Teaching a two-helix minibinder to hold a winged helix-turn-helix domain

The target here is a winged helix-turn-helix domain-containing protein from Nocardioidaceae, and the sequence shown may be only one domain of it. Proteins with this fold commonly bind DNA. Everything below, structures and outcomes alike, was computed by models; nothing was measured at the bench.

Target sequence: PPPVPAPAPPARVGAGAAVEPDPSGVIWQGDIAYAGPLVVDARAGSVLLSGRRVALPAEELDLLVALLRTGRRVRSRADLVLAMRGEGATSHFVNEADKRVVDQHVESLQQHLGDDPANPRLVETVRGVGFRMAVRPA

The binder is a 67-residue minibinder that puts two helices, joined by a short loop, against the target.

Starting binder sequence: PPTAAELRAAIRDQREAMAEMRRIERKSMRQSSDPRKRRAIRAYFRRIARINRARLIRLRRQLRRAQ

In silico complex, binder last:
Amino acid sequence: PPPVPAPAPPARVGAGAAVEPDPSGVIWQGDIAYAGPLVVDARAGSVLLSGRRVALPAEELDLLVALLRTGRRVRSRADLVLAMRGEGATSHFVNEADKRVVDQHVESLQQHLGDDPANPRLVETVRGVGFRMAVRPA
Amino acid sequence: PPTAAELRAAIRDQREAMAEMRRIERKSMRQSSDPRKRRAIRAYFRRIARINRARLIRLRRQLRRAQ
């Protein structure tokens, strides 16, 4: 077979160095997200954490997918309300009741993921601002 | 100590999770051509498969003792 030209040199990562992390901390392949111990098939609605299935209500799954698509940036409660409504929504108005519903969904999501709010490994509350994935570069 | 019924349920759950992991892996590999991404995904699944297989063996052993 013909030799394959190498347009870039082989990765020469120093001894002990980890593979270069994704800046967002989340790897997307099609509709499947990989974030630390978490793998989510957003289309099928499948969530696995360290190889064990996690059953999530639809609202919590939508919230998790919205956070995964954002990566490490913080999403405000209002932004999350709008994201869960989708691009087809006709209203951009977000009231305090809507925001409290998001808070409830995040809390329940954290519980279903076994996440410790005091030391979150998956979903982090940024007090006064919103929520984000608590992913670390590999 | 877990009952035999609890152990059977845990084994079933473990098998279902392993099947779902394989389905997700196959889907990811069909869609990916990026060598770094493919390598990372394969490594993730290989690590989890080892853990899950070991867990399944332990659960089956516990069930034999409980019966």
């Amino acid at each position: 077979p013909p030799p394959v030209p190498a347009p870039a040199p082989p990765a020469r990562v120093g001894a002990g160095a980890a593979v270069e992390p994704d800046p967002s901390g989340v790897i997307w392949q099609g509709d499947i997200a990989y974030a630390g111990p978490l793998v989510v098939d957003a289309r099928a609605g499948s969530v696995l954490l360290s190889g064990r299935r996690v059953a999530l209500p639809a609202e919590e799954l939508d919230l998790l997918v919205a956070l995964l698509r954002t990566g490490r940036r913080v999403r405000s409660r209002a932004d999350l309300v709008l994201a869960m409504r989708g691009e087809g929504a006709t209203s951009h108005f977000v009231n305090e009741a809507d925001k409290r519903v998001v808070d409830q969904h995040v809390e329940s999501l954290q519980q279903h993921l076994g996440d410790d709010p005091a030391n979150p490994r998956l979903v982090e509350t940024v007090r006064g601002v919103g929520f984000r994935m608590a992913v670390r570069p590999a | 100590p877990p009952t035999a019924a609890e152990l059977r349920a845990a084994i079933r759950d473990q098998r279902e999770a392993m099947a779902e992991m394989r389905r997700i892996e196959r889907k990811s590999m069909r869609q990916s051509s990026d060598p770094r991404k493919r390598r990372a995904i394969r490594a993730y699944f290989r690590r989890i498969a080892r853990i899950n297989r070991a867990r399944l063996i332990r659960l089956r052993r516990q069930l034999r003792r409980a019966q």

In the starting model, the binder lay across a group of target strands and the loops beside them. From helix 1, Met21 packed on the target's Leu48 and Gly51, Ile24 on Ile32 and Val39, and Lys27 paired with Asp41. Glu16 formed a salt bridge with the target's Arg53, and Glu20 hydrogen-bonded to Ser46. Around the loop, Gln31 and Ser32 met the target's Gln29. From helix 2, Lys37 reached the backbone of Trp28, while Ile41, Tyr44 and Phe45 gathered around Tyr34. Further along, Ile48 packed on Ser50, and Arg55 lay on the target's Arg52 despite their like charges.

The first mutant carried p.Met21Thr/p.Ser28Gln/p.Gln31Leu, all on helix 1. The modeled complex suggests that these substitutions, versus the starting design, loosen binding to the target by a large margin. Met21 had packed on Leu48 and Gly51, Ser28 had hydrogen-bonded to Tyr34, and Gln31 had used its backbone to bond with Gln29. The mutant's pose was too uncertain to show what replaced those contacts. A likely factor is the smaller, more polar threonine, which offers less greasy surface to Leu48, but the three changes were not separated. The starting design remained the incumbent.

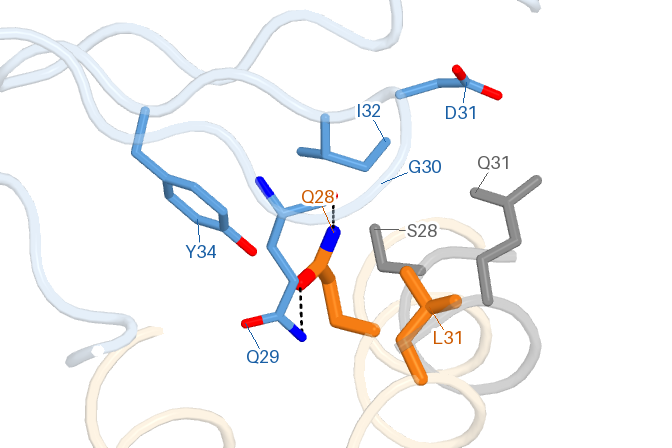
Close-up of p.Ser28Gln and p.Gln31Leu near target residues Gln29, Ile32 and Tyr34, with the old side chains in gray, the new ones in orange and the target in blue. Each close-up shows one of several predicted models, with close polar atoms joined by dashes; the discussion ignores those that don't recur across predictions.

Next came p.Gln31Thr/p.Tyr44Trp, one substitution at the end of helix 1 and one on helix 2. Regarding the target, this mutant was predicted to be a better binder than the incumbent. Thr31 kept the backbone hydrogen bond to Gln29 and added a second hydrogen bond to the same residue. Tyr44 had packed on Tyr34, Pro37 and Val39 and bonded to the backbone of Pro37. Trp44 kept that packing, added Leu38, and bonded to the backbone of Gly36 instead. Tryptophan's larger aromatic surface probably suits this patch, though the pair was tested only together. Both changes were carried forward in the new incumbent.

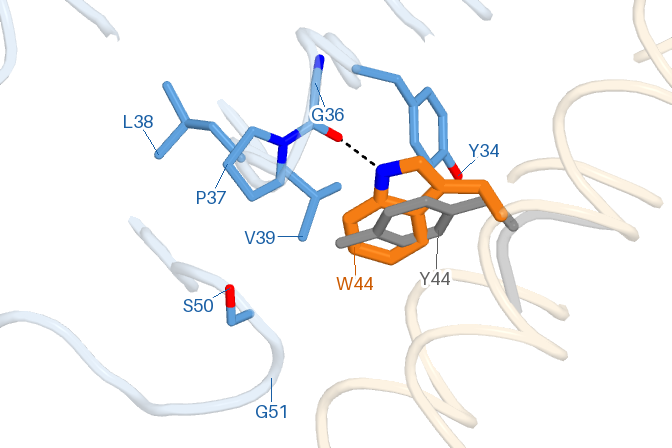
Close-up of p.Tyr44Trp beside target residues Tyr34, Gly36, Pro37, Leu38 and Val39.

The next mutant, p.Met21Trp/p.Thr31Leu, returned to two helix 1 positions. The binder bearing these substitutions is predicted to engage the target far less tightly than the incumbent does. Met21 had been packing on Leu48 and Gly51, and Thr31 had been making its two hydrogen bonds to Gln29. No trustworthy new contacts could be read from the model. Leucine's side chain cannot hydrogen-bond, so part of the link to Gln29 was probably lost, while the bulk of tryptophan may have been a poor fit. The incumbent stayed.

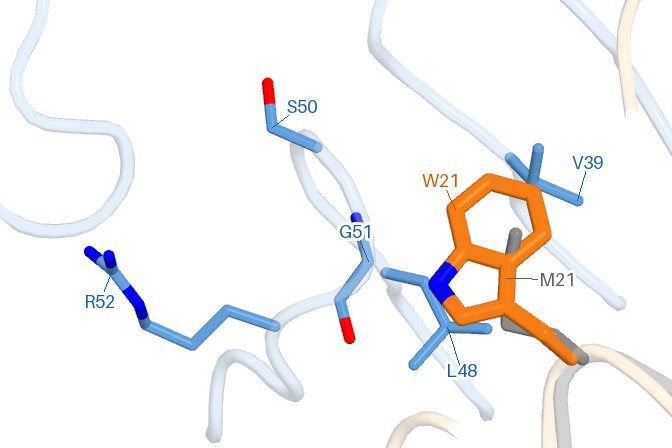
Close-up of p.Met21Trp near target residues Val39, Leu48, Ser50, Gly51 and Arg52.

Then p.Ala17Lys/p.Lys37Glu/p.Arg55Gln changed charge at three places. Probably, this mutant leaves the binder holding the target much less tightly, by the model's prediction. Ala17, on helix 1, had only grazed the loop around the target's Arg52 and Arg53. Lys37, at the start of helix 2, had packed on Ile27 and Gln29 and hydrogen-bonded to the backbone of Trp28. Arg55, further down that helix, had packed on Arg52. The new pose was unclear. One plausible problem is a new lysine set near two target arginines, where like charges repel. The incumbent was kept.

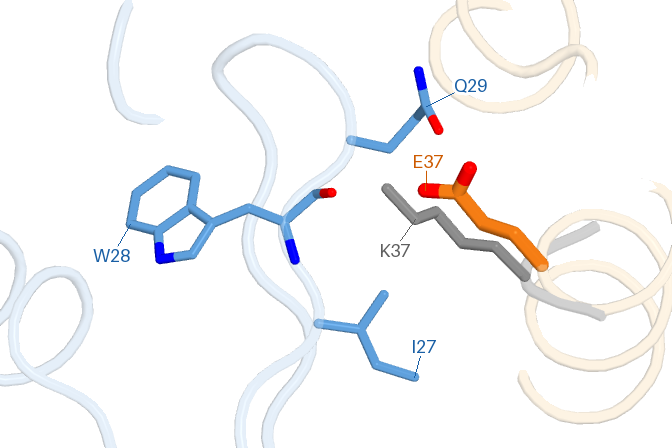
Close-up of p.Lys37Glu, laid onto the earlier design's pose, with target residues Ile27, Trp28 and Gln29.

The mutant p.Glu20Leu/p.Ser32Arg paired a helix 1 change with one in the loop. In silico, it should lower affinity for the target, by a plain margin. Glu20 had hydrogen-bonded to Ser46 and packed on Leu48; Leu20 packed on Ser46, Leu48 and Arg53 but had no polar contact. Ser32 had bonded to and packed on Gln29, whereas Arg32 found no lasting partner. Neighbors partly compensated, with Ser28 and Ser33 forming new hydrogen bonds to Gln29, but Thr31 lost its hydrogen bond there. The likeliest reading is that added greasy contact did not repay the lost polar ones. The incumbent was unchanged.

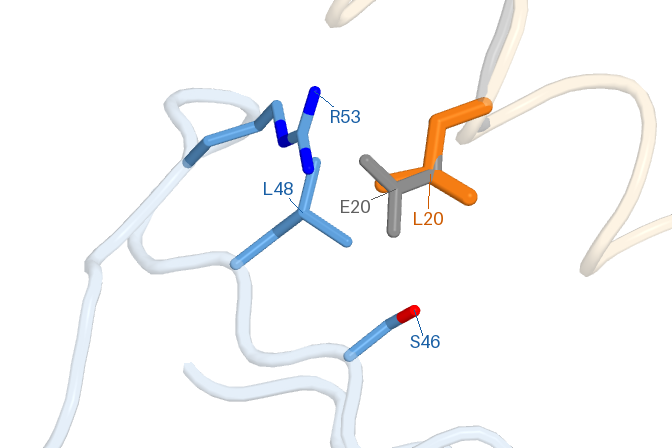
Close-up of p.Glu20Leu with target residues Ser46, Leu48 and Arg53, the old binder laid onto the new pose.

On helix 2, p.Lys37Leu/p.Ile41Leu/p.Arg60Leu came next. What this mutant does, basically, is reduce predicted binding, again by a plain margin. Leu37 still packed on Gln29 but lost Ile27 and the hydrogen bond to the backbone of Trp28. Leu41 kept the contacts of Ile41 with Gln29 and Tyr34, and position 60 had no steady target contact before or after. Thr31 also lost both hydrogen bonds to Gln29, while Glu16, Glu20 and Met21 each gained some packing. Leucine cannot replace lysine's polar contact, which probably contributed. The incumbent stayed in place.

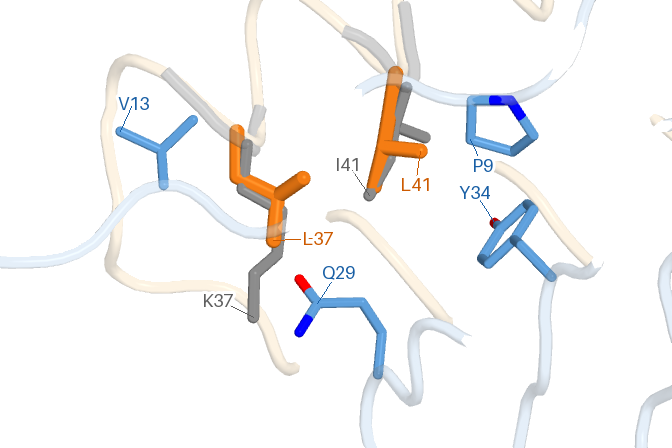
Close-up of p.Lys37Leu and p.Ile41Leu with target residues Pro9, Val13, Gln29 and Tyr34, the old binder laid onto the new pose.

Another triple mutant, p.Glu20Ala/p.Lys37Asp/p.Arg47Thr, touched both helices. The modeled complex suggests that it loosens binding to the target strongly compared with the incumbent. Glu20 had been bonded to Ser46 and packed on Leu48, Lys37 had held Ile27, Gln29 and the backbone of Trp28, and Arg47 on helix 2 had just brushed Gly36. No reliable pose emerged for the mutant. Alanine is too short and nonpolar to do glutamate's job at position 20, which is a probable part of the loss. The incumbent was retained.

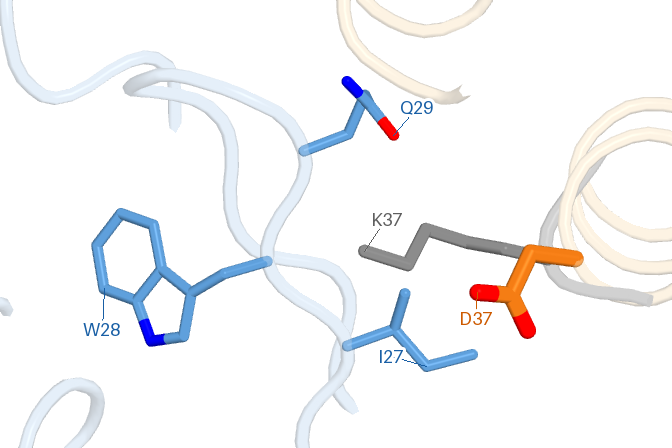
Close-up of p.Lys37Asp, laid onto the earlier design's pose, with target residues Ile27, Trp28 and Gln29.

The mutant p.Ile24Phe/p.Ile41Ser/p.Asn52His followed. Regarding the target, it was predicted to be a far worse binder than the incumbent. Ile24, in the middle of helix 1, had packed on Ile32. Ile41 on helix 2 had packed on Gln29 and Tyr34, and Asn52 had lightly touched Ser50 and Gly51. The replacement contacts could not be read with confidence. Small, polar serine in place of isoleucine probably gave up packing against Tyr34. The incumbent was not replaced.

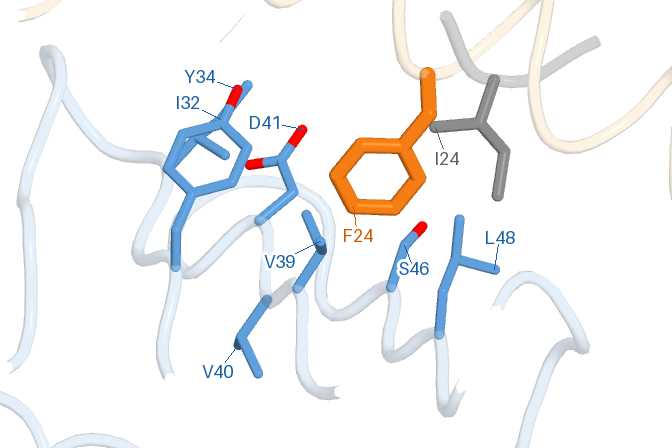
Close-up of p.Ile24Phe near target residues Ile32, Tyr34, Val39, Val40, Asp41, Ser46 and Leu48.

Position 24 changed again in p.Ile24Met/p.Ser32Asn. The binder bearing these substitutions is expected to engage the target far less tightly than the incumbent does. Yet Met24 packed on more of the target than Ile24 had, reaching Ile32, Val39, Asp41, Ser46 and Leu48, and Glu20 gained a salt bridge with Arg53. On the other side, Asn32 made only slight contact with Gln29, where Ser32 had bonded and packed, and Thr31 lost its side-chain hydrogen bond to Gln29. Those losses may matter, but the contacts do not explain so large a drop. The incumbent held.

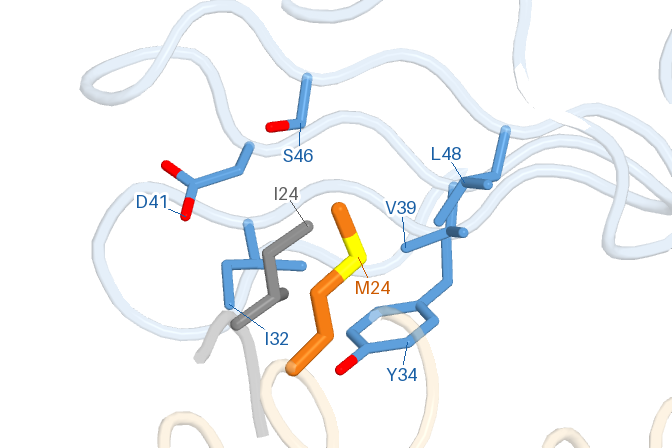
Close-up of p.Ile24Met near target residues Ile32, Tyr34, Val39, Asp41, Ser46 and Leu48.

Next was p.Ser28Gly/p.Arg47Tyr/p.Ile51Tyr, with one substitution on helix 1 and two on helix 2. Probably, this mutant leaves the binder holding the target much less tightly, as modeled. Ser28 had hydrogen-bonded to Tyr34, Arg47 had grazed Gly36, and Ile51 had no steady target contact. The mutant's own contacts stayed unresolved. Glycine has no side chain with which to keep the bond to Tyr34, and it tends to loosen helices, so it is a reasonable suspect. The incumbent remained.

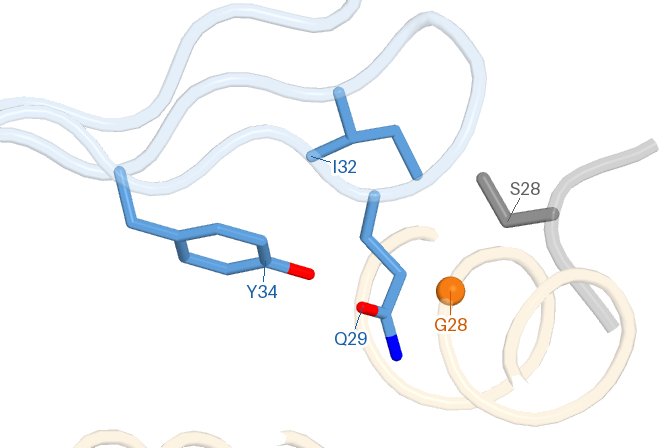
Close-up of p.Ser28Gly near target residues Gln29, Ile32 and Tyr34.

The mutant p.Met21Phe/p.Phe45Val/p.Arg55Glu altered two greasy positions and one charged one. In silico, it should lower affinity for the target by a large margin. Met21 had packed on Leu48 and Gly51, Phe45 on Tyr34, and Arg55 on Arg52. Again the model gave no dependable picture of the new contacts. Valine is smaller than phenylalanine and not aromatic, so it probably covered Tyr34 less well. Placing Glu55 near a target arginine looks favorable on charge alone, but it did not rescue the combination. The incumbent was kept.

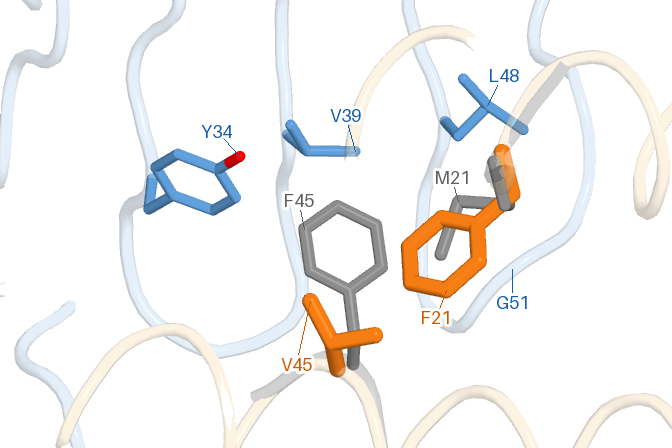
Close-up of p.Met21Phe and p.Phe45Val, laid onto the earlier design's pose, with target residues Tyr34, Val39, Leu48 and Gly51.

Then came p.Glu16Val/p.Ile24Val/p.Arg55Tyr. What this mutant does, basically, is reduce predicted binding, and by a large margin. Glu16, on helix 1, had formed a salt bridge with the target's Arg53; Ile24 had packed on Ile32; Arg55 had packed on Arg52. The new arrangement was not modeled clearly. Valine carries no charge, so the salt bridge from position 16 could not survive, which probably hurt. The incumbent carried on.

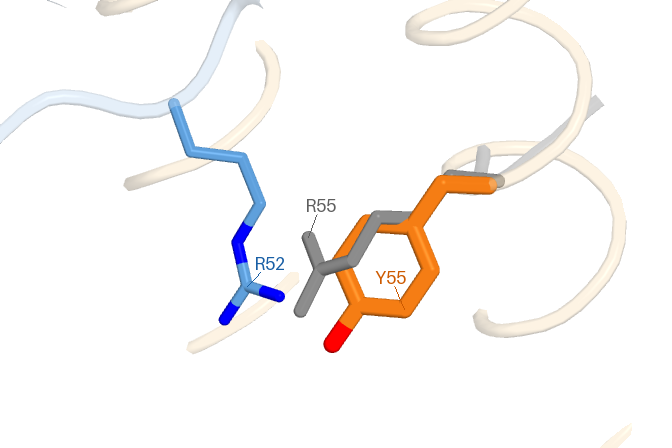
Close-up of p.Arg55Tyr, laid onto the earlier design's pose, with target residue Arg52.

Position 16 was changed again in p.Glu16Asp/p.Glu25Arg/p.Ser32Ala. The modeled complex suggests that this mutant tightens binding to the target compared with the incumbent. Asp16 scarcely reached Arg53, but Glu20 now formed a salt bridge with that residue. Arg25, like Glu25, had no steady target contact. Ala32 gave up the hydrogen bond of Ser32 but still packed on Gln29, while Ser28 began packing there and Lys37 added a hydrogen bond to it. A small side chain at position 32 probably leaves room for these neighbors, although the three changes were never separated. All three joined the new incumbent.

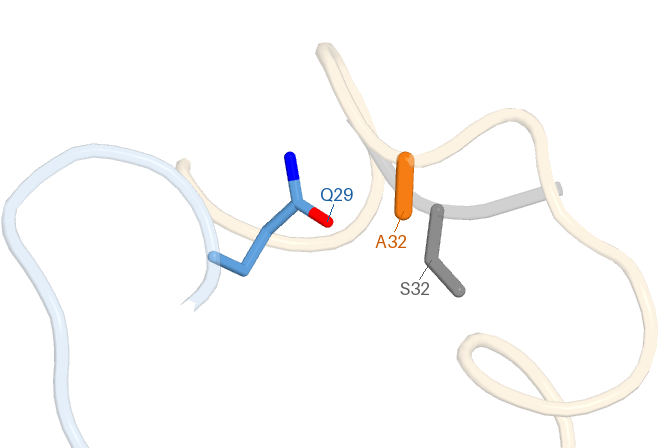
Close-up of p.Ser32Ala beside target residue Gln29.

The next mutant was p.Lys27Trp/p.Ile41Val/p.Arg47His. Regarding the target, it was predicted to be a far worse binder than the incumbent. Lys27, on helix 1, had packed on Ile32 and formed a salt bridge with Asp41. Ile41 had packed on Gln29 and Tyr34, and Arg47 had barely met Gly36. No firm pose was available for the mutant. Uncharged tryptophan cannot pair with Asp41, a probable share of the loss. The incumbent stood.

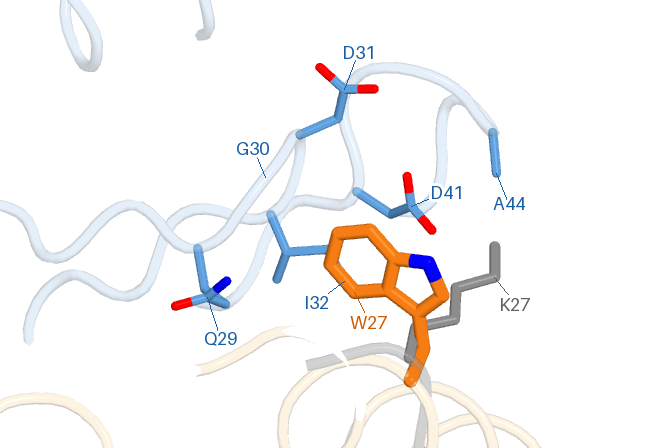
Close-up of p.Lys27Trp, laid onto the earlier design's pose, with target residues Gln29, Gly30, Asp31, Ile32, Asp41 and Ala44.

Two tyrosines entered helix 1 in p.Gln14Tyr/p.Arg23Tyr. The binder bearing them is predicted to engage the target far less tightly than the incumbent does. Gln14 had hydrogen-bonded to the backbone of Gly51; Tyr14 bonded to and packed on Arg52 instead. Arg23 had sat near the target's Arg53, a like charge, and Tyr23 made no steady contact. Elsewhere, Ser28 stopped packing on Gln29, Asn52 lost its hydrogen bond to the backbone of Ser50, and Arg55 no longer packed on Arg52. The bulkier Tyr14 may have disturbed this end of the interface. The incumbent remained.

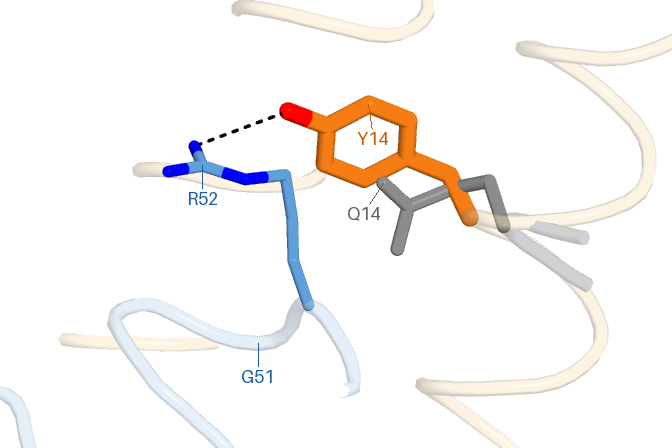
Close-up of p.Gln14Tyr beside target residues Gly51 and Arg52.

On helix 2, p.Phe45Leu/p.Ile48Met/p.Arg55Met was tried. Probably, it leaves the binder holding the target much less tightly, according to the prediction. Leu45 hardly met Tyr34, where Phe45 had packed. Met48 still packed on Ser50, but Met55 had no steady contact. Met21 and Ile41 picked up packing on Val39 and Ile27, while the Glu20 salt bridge with Arg53 disappeared, along with Met21's packing on Gly51 and Ser28's on Gln29. Losing the aromatic ring at position 45 probably weakened the hold on Tyr34. The incumbent was unchanged.

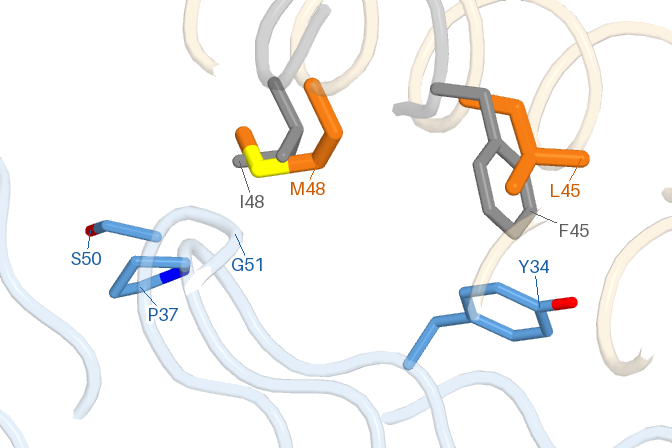
Close-up of p.Phe45Leu and p.Ile48Met near target residues Tyr34, Pro37, Ser50 and Gly51.

The last mutant was p.Gln14Tyr/p.Lys37Trp. In silico, it should lower affinity for the target by a large margin. Tyr14 packed on Arg52 but lost Gln14's hydrogen bond to the backbone of Gly51. Trp37 packed on Ile27, Gln29 and Tyr34, yet lost Lys37's hydrogen bonds to Gln29 and the backbone of Trp28. The whole binder shifted, and Glu20 lost its salt bridge with Arg53 while Met21 came off Leu48 and Gly51. More aromatic surface probably did not make up for those losses. The incumbent was kept.

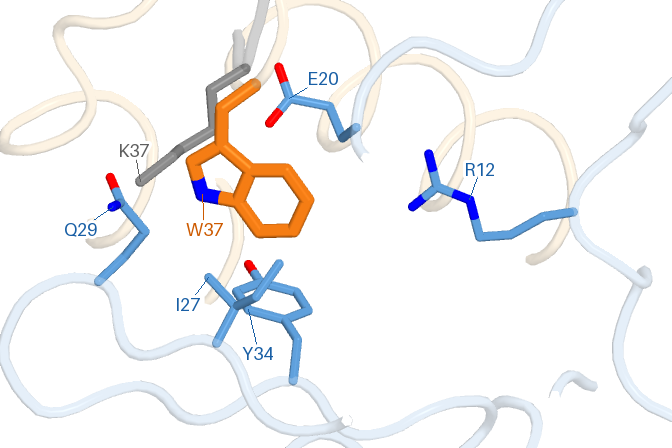
Close-up of p.Lys37Trp with target residues Arg12, Glu20, Ile27, Gln29 and Tyr34, the old binder laid onto the new pose.

The overall best was therefore the starting design with p.Glu16Asp/p.Glu25Arg/p.Gln31Thr/p.Ser32Ala/p.Tyr44Trp. It was predicted to bind far better than the start, with a confidently modeled interface.

Final binder sequence: PPTAAELRAAIRDQRDAMAEMRRIRRKSMRTASDPRKRRAIRAWFRRIARINRARLIRLRRQLRRAQ

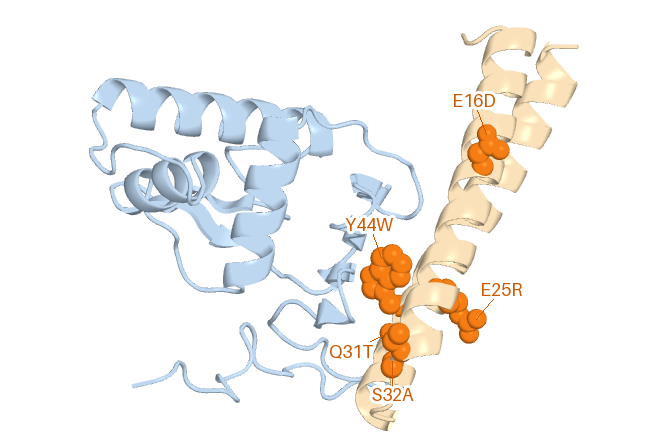
The whole final complex, with the target in pale blue, the binder in pale orange and the side chains that differ from the start shown as orange spheres.

What does this target want from a binder? The predictions favor a greasy center with polar contacts around it. On helix 1, Met21 and Ile24 cover Leu48, Gly51, Ile32 and Val39, and every replacement tried at either position came in a losing combination. On helix 2, Ile41 and Phe45 pack around Tyr34, and Trp44 spreads over Tyr34, Pro37, Leu38 and Val39. Smaller or polar stand-ins at 41 and 45 appeared only in mutants that lost.

Around that center, charge and hydrogen bonding seem to matter. An acid at position 20 suits Ser46 and Arg53, and a lysine at 27 suits Asp41. Lysine at 37 looks especially valuable: acidic, greasy and aromatic replacements all appeared in losing mutants. Gln14 reaches the backbone of Gly51, and tyrosine there lost in both pairings. Near Gln29, the favored pattern is threonine at 31 and a small residue at 32, where alanine was in a winning set and arginine and asparagine in losing ones.

The things to avoid are trading polar contacts for extra greasy surface, and adding positive charge beside Arg52 and Arg53. Arg55 is a puzzle, since it sits by a like charge, yet glutamine, glutamate, tyrosine and methionine there all came in losing sets. Because nearly every change was tested in company, these are leanings to test one substitution at a time, not settled rules.